# Minibinder mutations against UPF0201 protein APZ16_06215

The target was UPF0201 protein APZ16_06215 from Candidatus Hadarchaeia.

Target sequence: MVLKLRVEAEVRPTESREKVEAAVKRIFPTLNLELVGQRLVGEASDVGALSQFHRLLRQQAILDTARSVLLANKRGNATHFMLNKQVAFVGRISFTEGESPLGPISVSLEAPNIDLLIDYLAPKTREGKPIVEIEPQALQD

Starting binder: SSVEILRKFYDRLYDELAELNEEEGLSYEDLQLFSRVMDGGGEEKIEKVKNKRFREFTARSYSELQEIEREIRENQ

All structures and binding effects were computed rather than measured, and may be mistaken.

## Helix 1, the adjoining loop and helix 3

With L6F+A18N, the binder was expected to bind less tightly than the starting design, which remained the baseline (the best design so far). Both sites lay in helix 1. F6 met target T14 as leucine had, while N18 kept target F89 and added V90. A polar amide may have suited these hydrophobic residues poorly, but the two mutations were not separated.

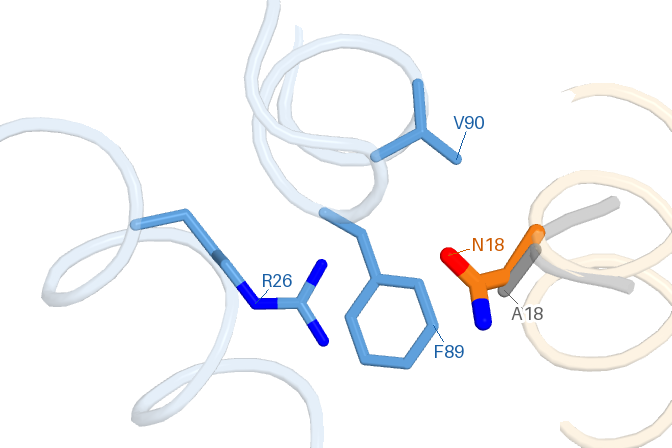
A18N near target R26, F89 and V90, with the old side chain gray, the new one orange and target residues blue. These views use one predicted model apiece and draw its polar contacts as dashes; the text goes by what most predictions agree on, which may be fewer bonds.

The candidate carrying K45D matched the baseline in predicted binding and was not kept. This helix 3 position made no stable target contact with either charge.

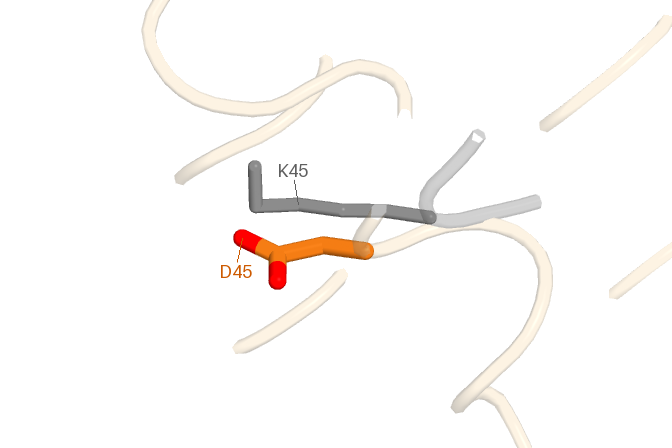
K45D, with no target residue close enough to draw.

Under L26Y, the modelled interaction was disfavoured. Leucine and tyrosine both only grazed target R92 from the binder's loop, so the contacts did not explain the loss.

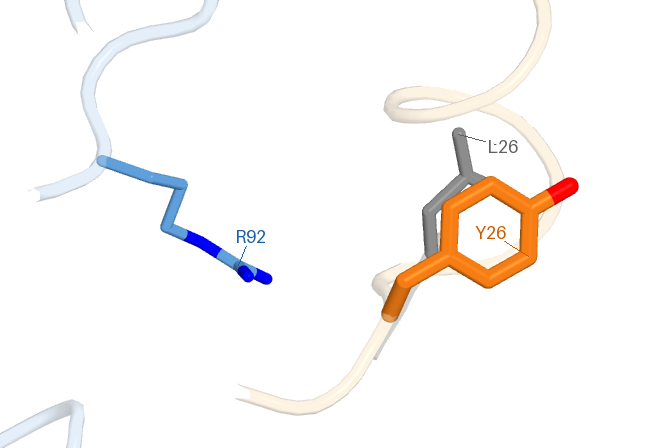
L26Y beside target R92.

With L17F, the binder was predicted to bind more tightly, and this candidate became the baseline. In helix 1, leucine had rested against target Q86 and V90; phenylalanine also reached V87, plausibly covering more hydrophobic surface. Elsewhere, binder N21 gained a hydrogen bond to the target V90 backbone and binder Y28 reached target T65 and I93, while binder A18 lost target F89.

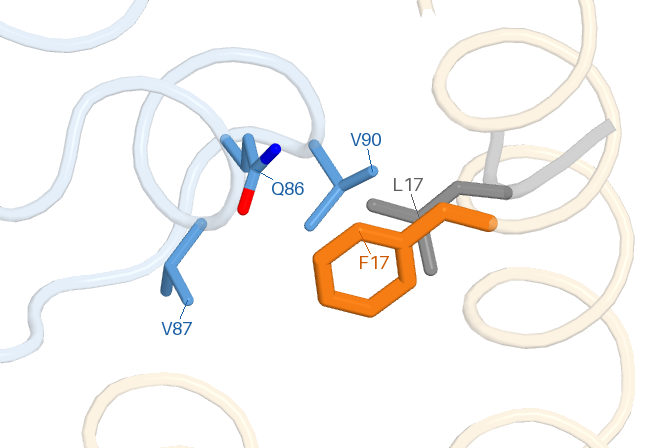
L17F with target Q86, V87 and V90.

The L26Q+M38I candidate fell short of the new baseline in computed binding. Q26 preserved the loop's backbone hydrogen bond to target R92. In helix 2, M38 had brushed target Q86 and P101, whereas I38 brushed only P101. Hydrogen bonds from binder N21 to target R92 and from binder S35 to target N84 disappeared, as did the contact of binder F34 with target Q86. Either mutation could have been responsible.

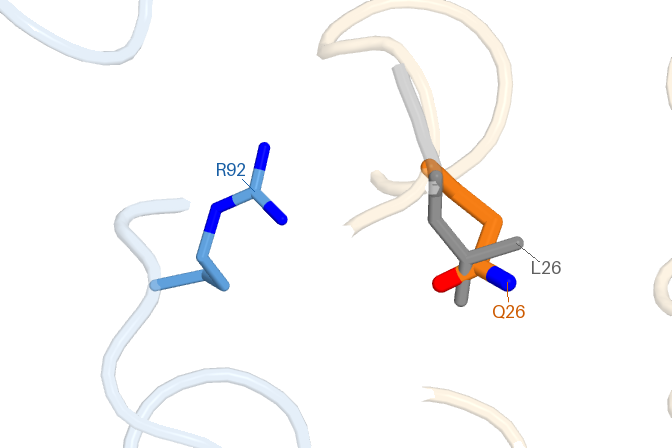
L26Q beside target R92.

## Along helices 1 and 2

Under Y14E+G40L, the predicted interaction was strongly favoured, and both mutations entered the baseline. Binder Y14 had hydrogen-bonded to target E15 and lain against K19, Q86 and F89. E14 kept only K19 and F89, but placed a negative charge near the lysine. In helix 2, G40 had made no stable contact, whereas L40 reached target E99. Binder D39 gained a hydrogen bond to target N84 as binder S35 lost one, and binder Q32 and F34 also lost contacts. Charge complementarity, added packing or leucine's greater helix propensity could have contributed; neither mutation was tested alone.

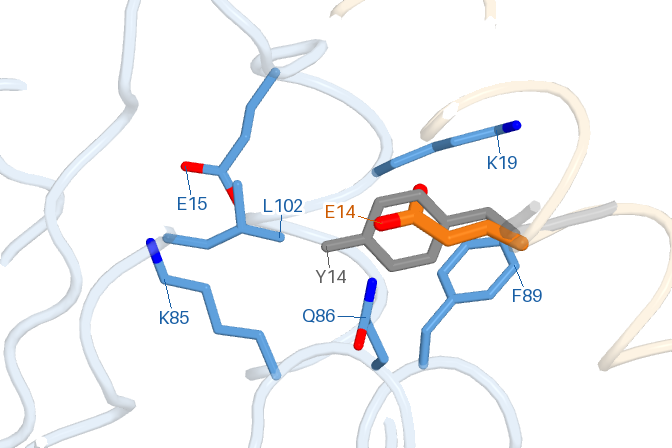
Y14E among target E15, K19, K85, Q86, F89 and L102.

With S2A, the binder was expected to bind about as tightly, and the baseline stood. Neither residue at this end of helix 1 engaged the target consistently.

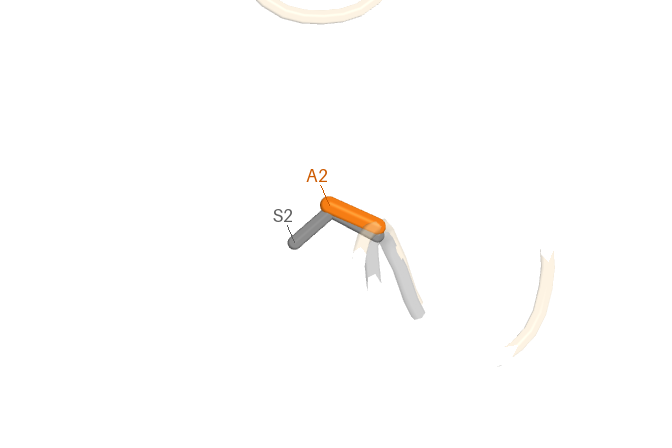
S2A, with no target residue within drawing range.

The candidate carrying the reversion F17L performed on a par with the baseline in predicted binding. Leucine kept target Q86 and V90 but lost V87, and binder N21 lost its hydrogen bond to the V90 backbone. Binder E14 traded target K19 for Q86, and binder Q32 switched its hydrogen bond from target S94 to the F95 backbone. Phenylalanine's earlier advantage thus seemed to depend on the surrounding sequence. F17 was retained.

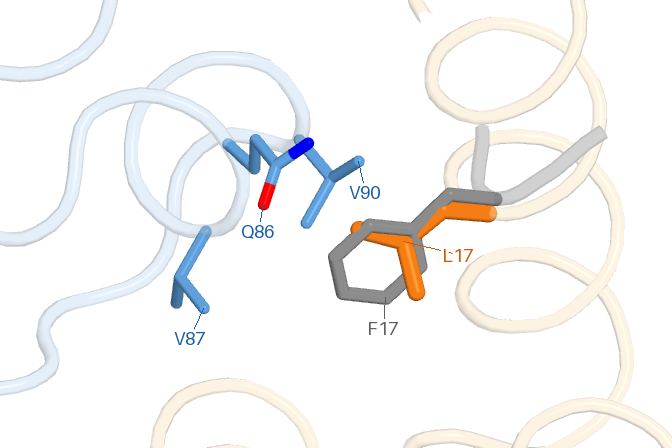
F17L with target Q86, V87 and V90.

Under R36K, the modelled interaction was essentially unaffected, and the mutation was dropped. Lysine kept the positive charge in helix 2 but lost arginine's glancing contact with target F95, which apparently mattered little. Binder Q32 gained a hydrogen bond to that residue's backbone.

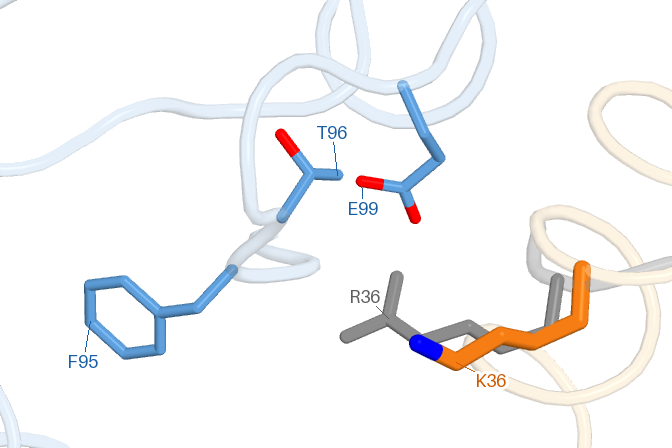
R36K near target F95, T96 and E99.

With E14M+L26F, the binder was predicted to bind much less tightly. M14 kept target K19 and F89 and added Q86, while F26 kept the backbone hydrogen bond to target R92. Binder D11 lost its backbone hydrogen bond to target K19. Removing the negative charge near that lysine may have been costly, but an aromatic residue at position 26 had already fared poorly alone, so the cause remained unresolved.

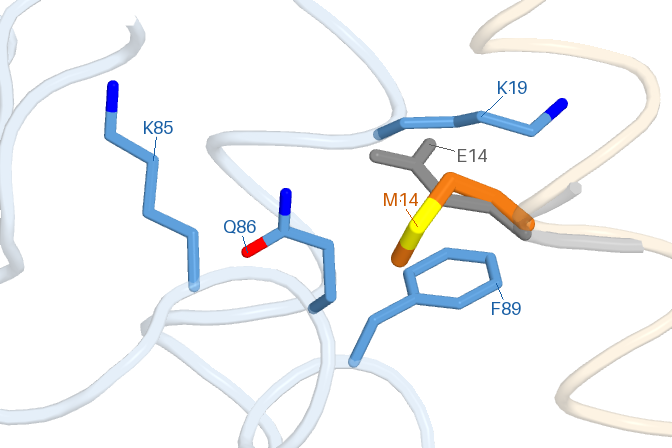
E14M with target K19, K85, Q86 and F89.

The L31F candidate equalled the baseline in computed binding and was not adopted. Both side chains sat against target V87 and R92, suggesting that this helix 2 site had room for a larger hydrophobic group. Binder Y28, Q32 and F34 gained contacts while N21 and S35 lost some, changes that may have offset one another.

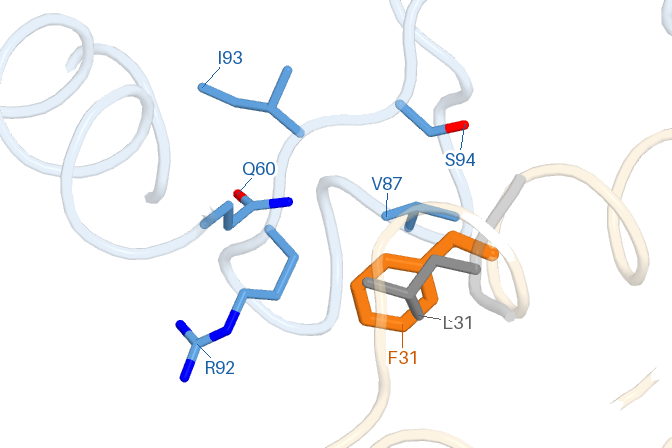
L31F among target Q60, V87, R92, I93 and S94.

## Around target V90, I62 and K19

Under F17H, the predicted interaction was strongly disfavoured, and the baseline was unchanged. Histidine kept target V90 but lost Q86 and V87, and binder Y28 exchanged target T65 for S94. The smaller, polar ring was probably a poor partner for the two valines.

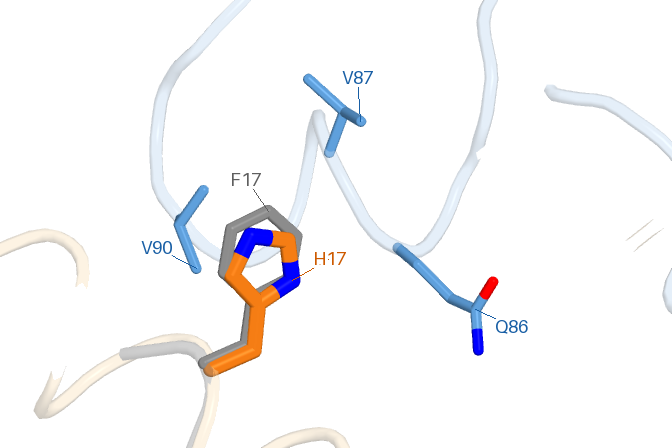
F17H with target Q86, V87 and V90.

With F17M, the binder was expected to bind about as tightly, so F17 stayed. Methionine held target V87 and V90 but lost Q86, which binder E14 picked up in place of K19. Binder Y28 lost target T65, and binder Q32 lost its hydrogen bond to target S94. Together with the leucine result, this suggested that hydrophobicity mattered more than aromaticity at position 17.

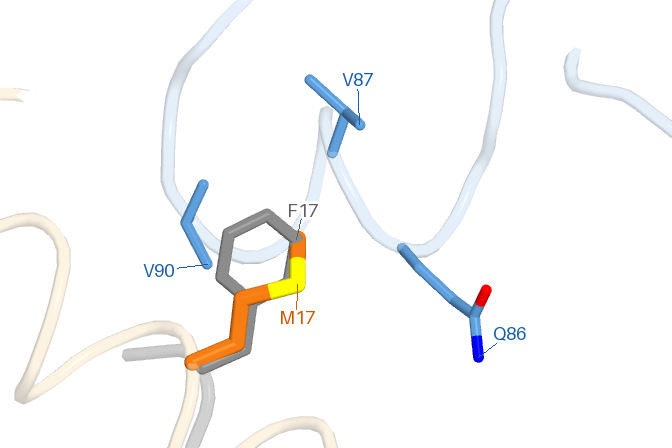
F17M with target Q86, V87 and V90.

The candidate carrying Y28R fell far below the baseline in predicted binding. From helix 2, tyrosine had covered target I62, T65 and I93, whereas arginine reached only I62. Binder L31 also lost target V87, and binder Q32 its hydrogen bond to target S94. A flexible, charged side chain probably could not replace a broad ring on this largely nonpolar patch.

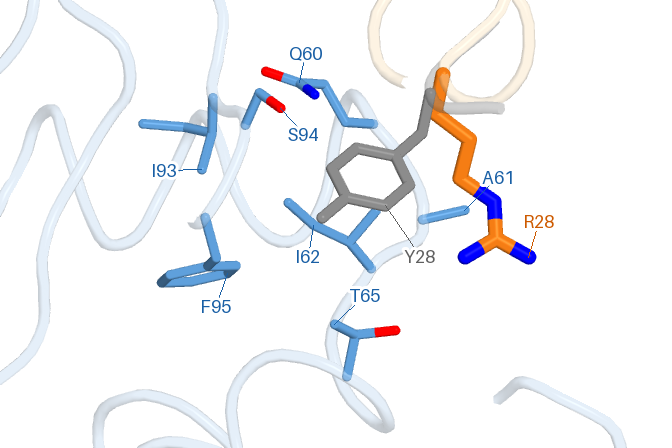
Y28R near target Q60, I62, T65, I93 and F95.

Under D15Y, the modelled interaction was disfavoured, and the mutation was discarded. The aspartate in helix 1 had formed a salt bridge with target K19, while tyrosine found no stable partner. Binder E14 formed a salt bridge in place of its packing against K19, but binder D11 lost its backbone hydrogen bond to the lysine. The rearrangement apparently did not compensate for the missing acid.

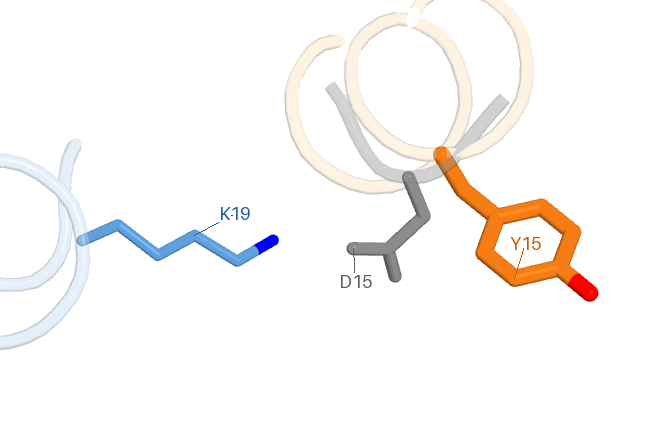
D15Y beside target K19.

## Helix 2, position 17 and the outlying helices

With E29D, the binder was predicted to bind about as tightly, and E29 was kept. The mutation shortened an acidic helix 2 side chain that had no lasting target contact in either form.

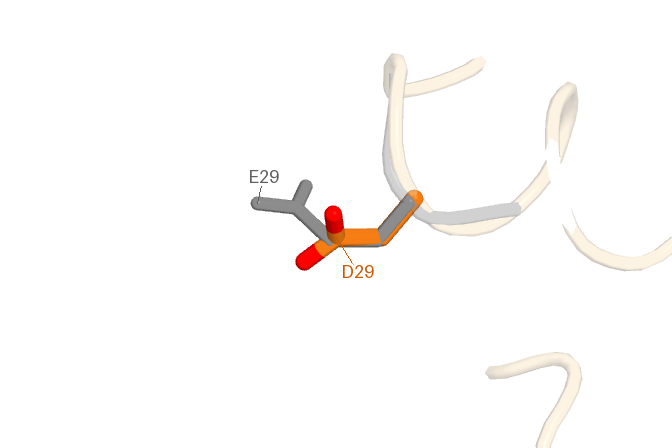
E29D, with no target residue near enough to draw.

The D39Y candidate greatly underperformed the baseline in computed binding. The helix 2 aspartate had hydrogen-bonded to target N84 and S100 and rested against S100 and P101. Tyrosine lost those hydrogen bonds, lay against target Q86, P101 and L102, and the binder shifted on the target. Binder Y10 lost target L102, F17 lost target V87, and N21 lost its bond to the target V90 backbone, although A18, Y28 and L31 gained contacts. The bulky ring probably displaced a compact polar anchor.

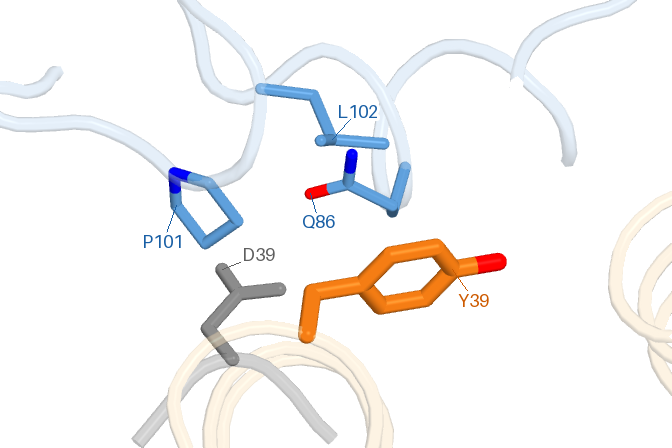
D39Y with target Q86, P101 and L102, the old binder laid onto the new pose.

Under F17Y+R36N, the predicted interaction was strongly disfavoured, and neither mutation was kept. Y17 retained target Q86 and V90 and hydrogen-bonded to the Q86 backbone, but lost V87. N36 lost the marginal contact with target F95. Binder Y10 lost target L102, Y28 lost target I62, and N21 lost its bond to the target V90 backbone, despite gains elsewhere. A polar hydroxyl at position 17 being unwelcome would fit the histidine result, but an effect of R36N could not be excluded.

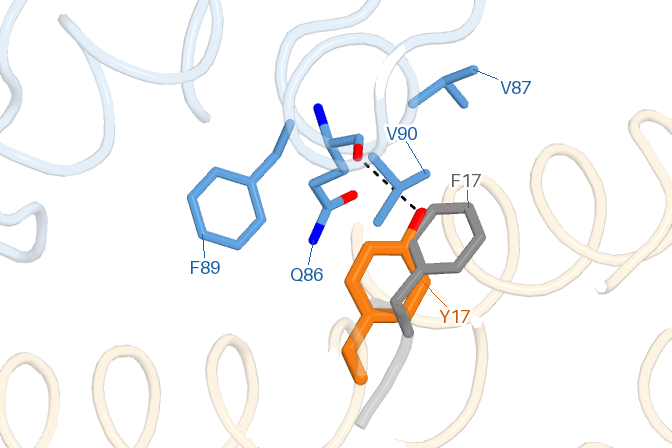
F17Y with target Q86, V87, F89 and V90.

With K45D+S61Q, the binder was expected to bind about as tightly, and the baseline stood. These positions, in helices 3 and 4, had no stable target contact before or after. New contacts from binder Q32 to the target F95 backbone and from binder F34 to target Q86 brought no evident benefit.

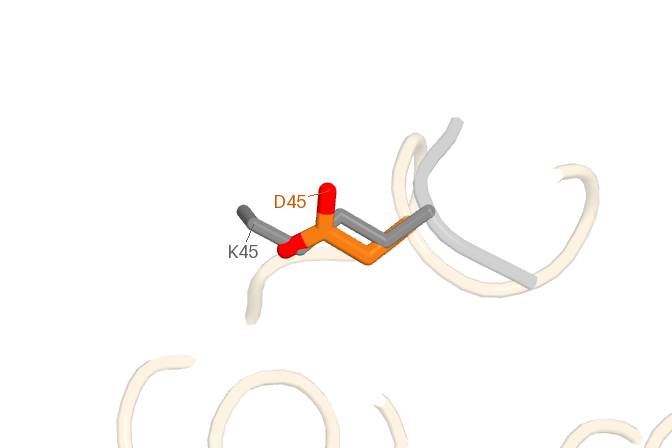
K45D, with no target residue close enough to show.

## The whole interface

The best design carried Y14E+L17F+G40L. It was predicted to bind far better than the starting design, with a confidently modelled interface.

Final binder: SSVEILRKFYDRLEDEFAELNEEEGLSYEDLQLFSRVMDLGGEEKIEKVKNKRFREFTARSYSELQEIEREIRENQ

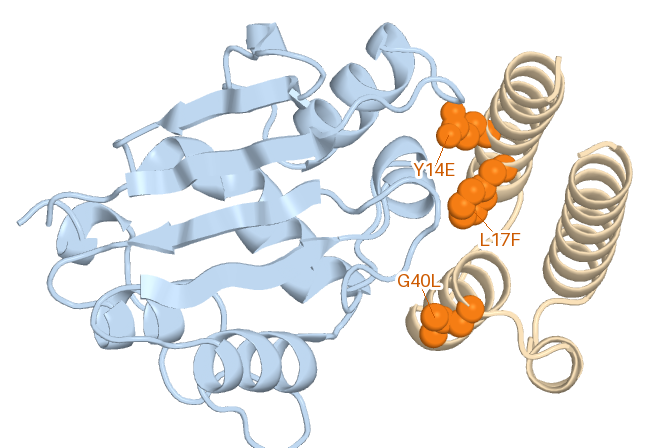
The final complex, with the target pale blue, the binder pale orange and side chains that differ from the start as orange spheres.

The predictions favoured an interface carried by helices 1 and 2, with hydrophobic side chains flanked by acidic ones. Binder position 17 needed a nonpolar residue against target V87 and V90: phenylalanine, leucine and methionine were comparable in the final background. Position 28 favoured tyrosine across target I62, T65 and I93, and position 31 accepted leucine or phenylalanine against target V87 and R92.

Target K19 was best met by binder D11, E14 and D15, although only D15 was mutated alone. Position 39 favoured a short acid hydrogen-bonding to target N84 and S100. L40, against target E99, was supported only jointly with E14. Binder V3, L6, R7 and Y10 lined the target's P13–T14 loop, and N21, Q32 and S35 supplied hydrogen bonds, but none of these was tested individually.

The predictions argued against histidine and possibly tyrosine at binder position 17, arginine at 28, and tyrosine in place of the acids at 15 and 39. Leucine was the safest choice at 26, since every candidate that replaced it fared worse. The substitutions tried at 2, 29, 45 and 61, away from the target, offered no predicted gain.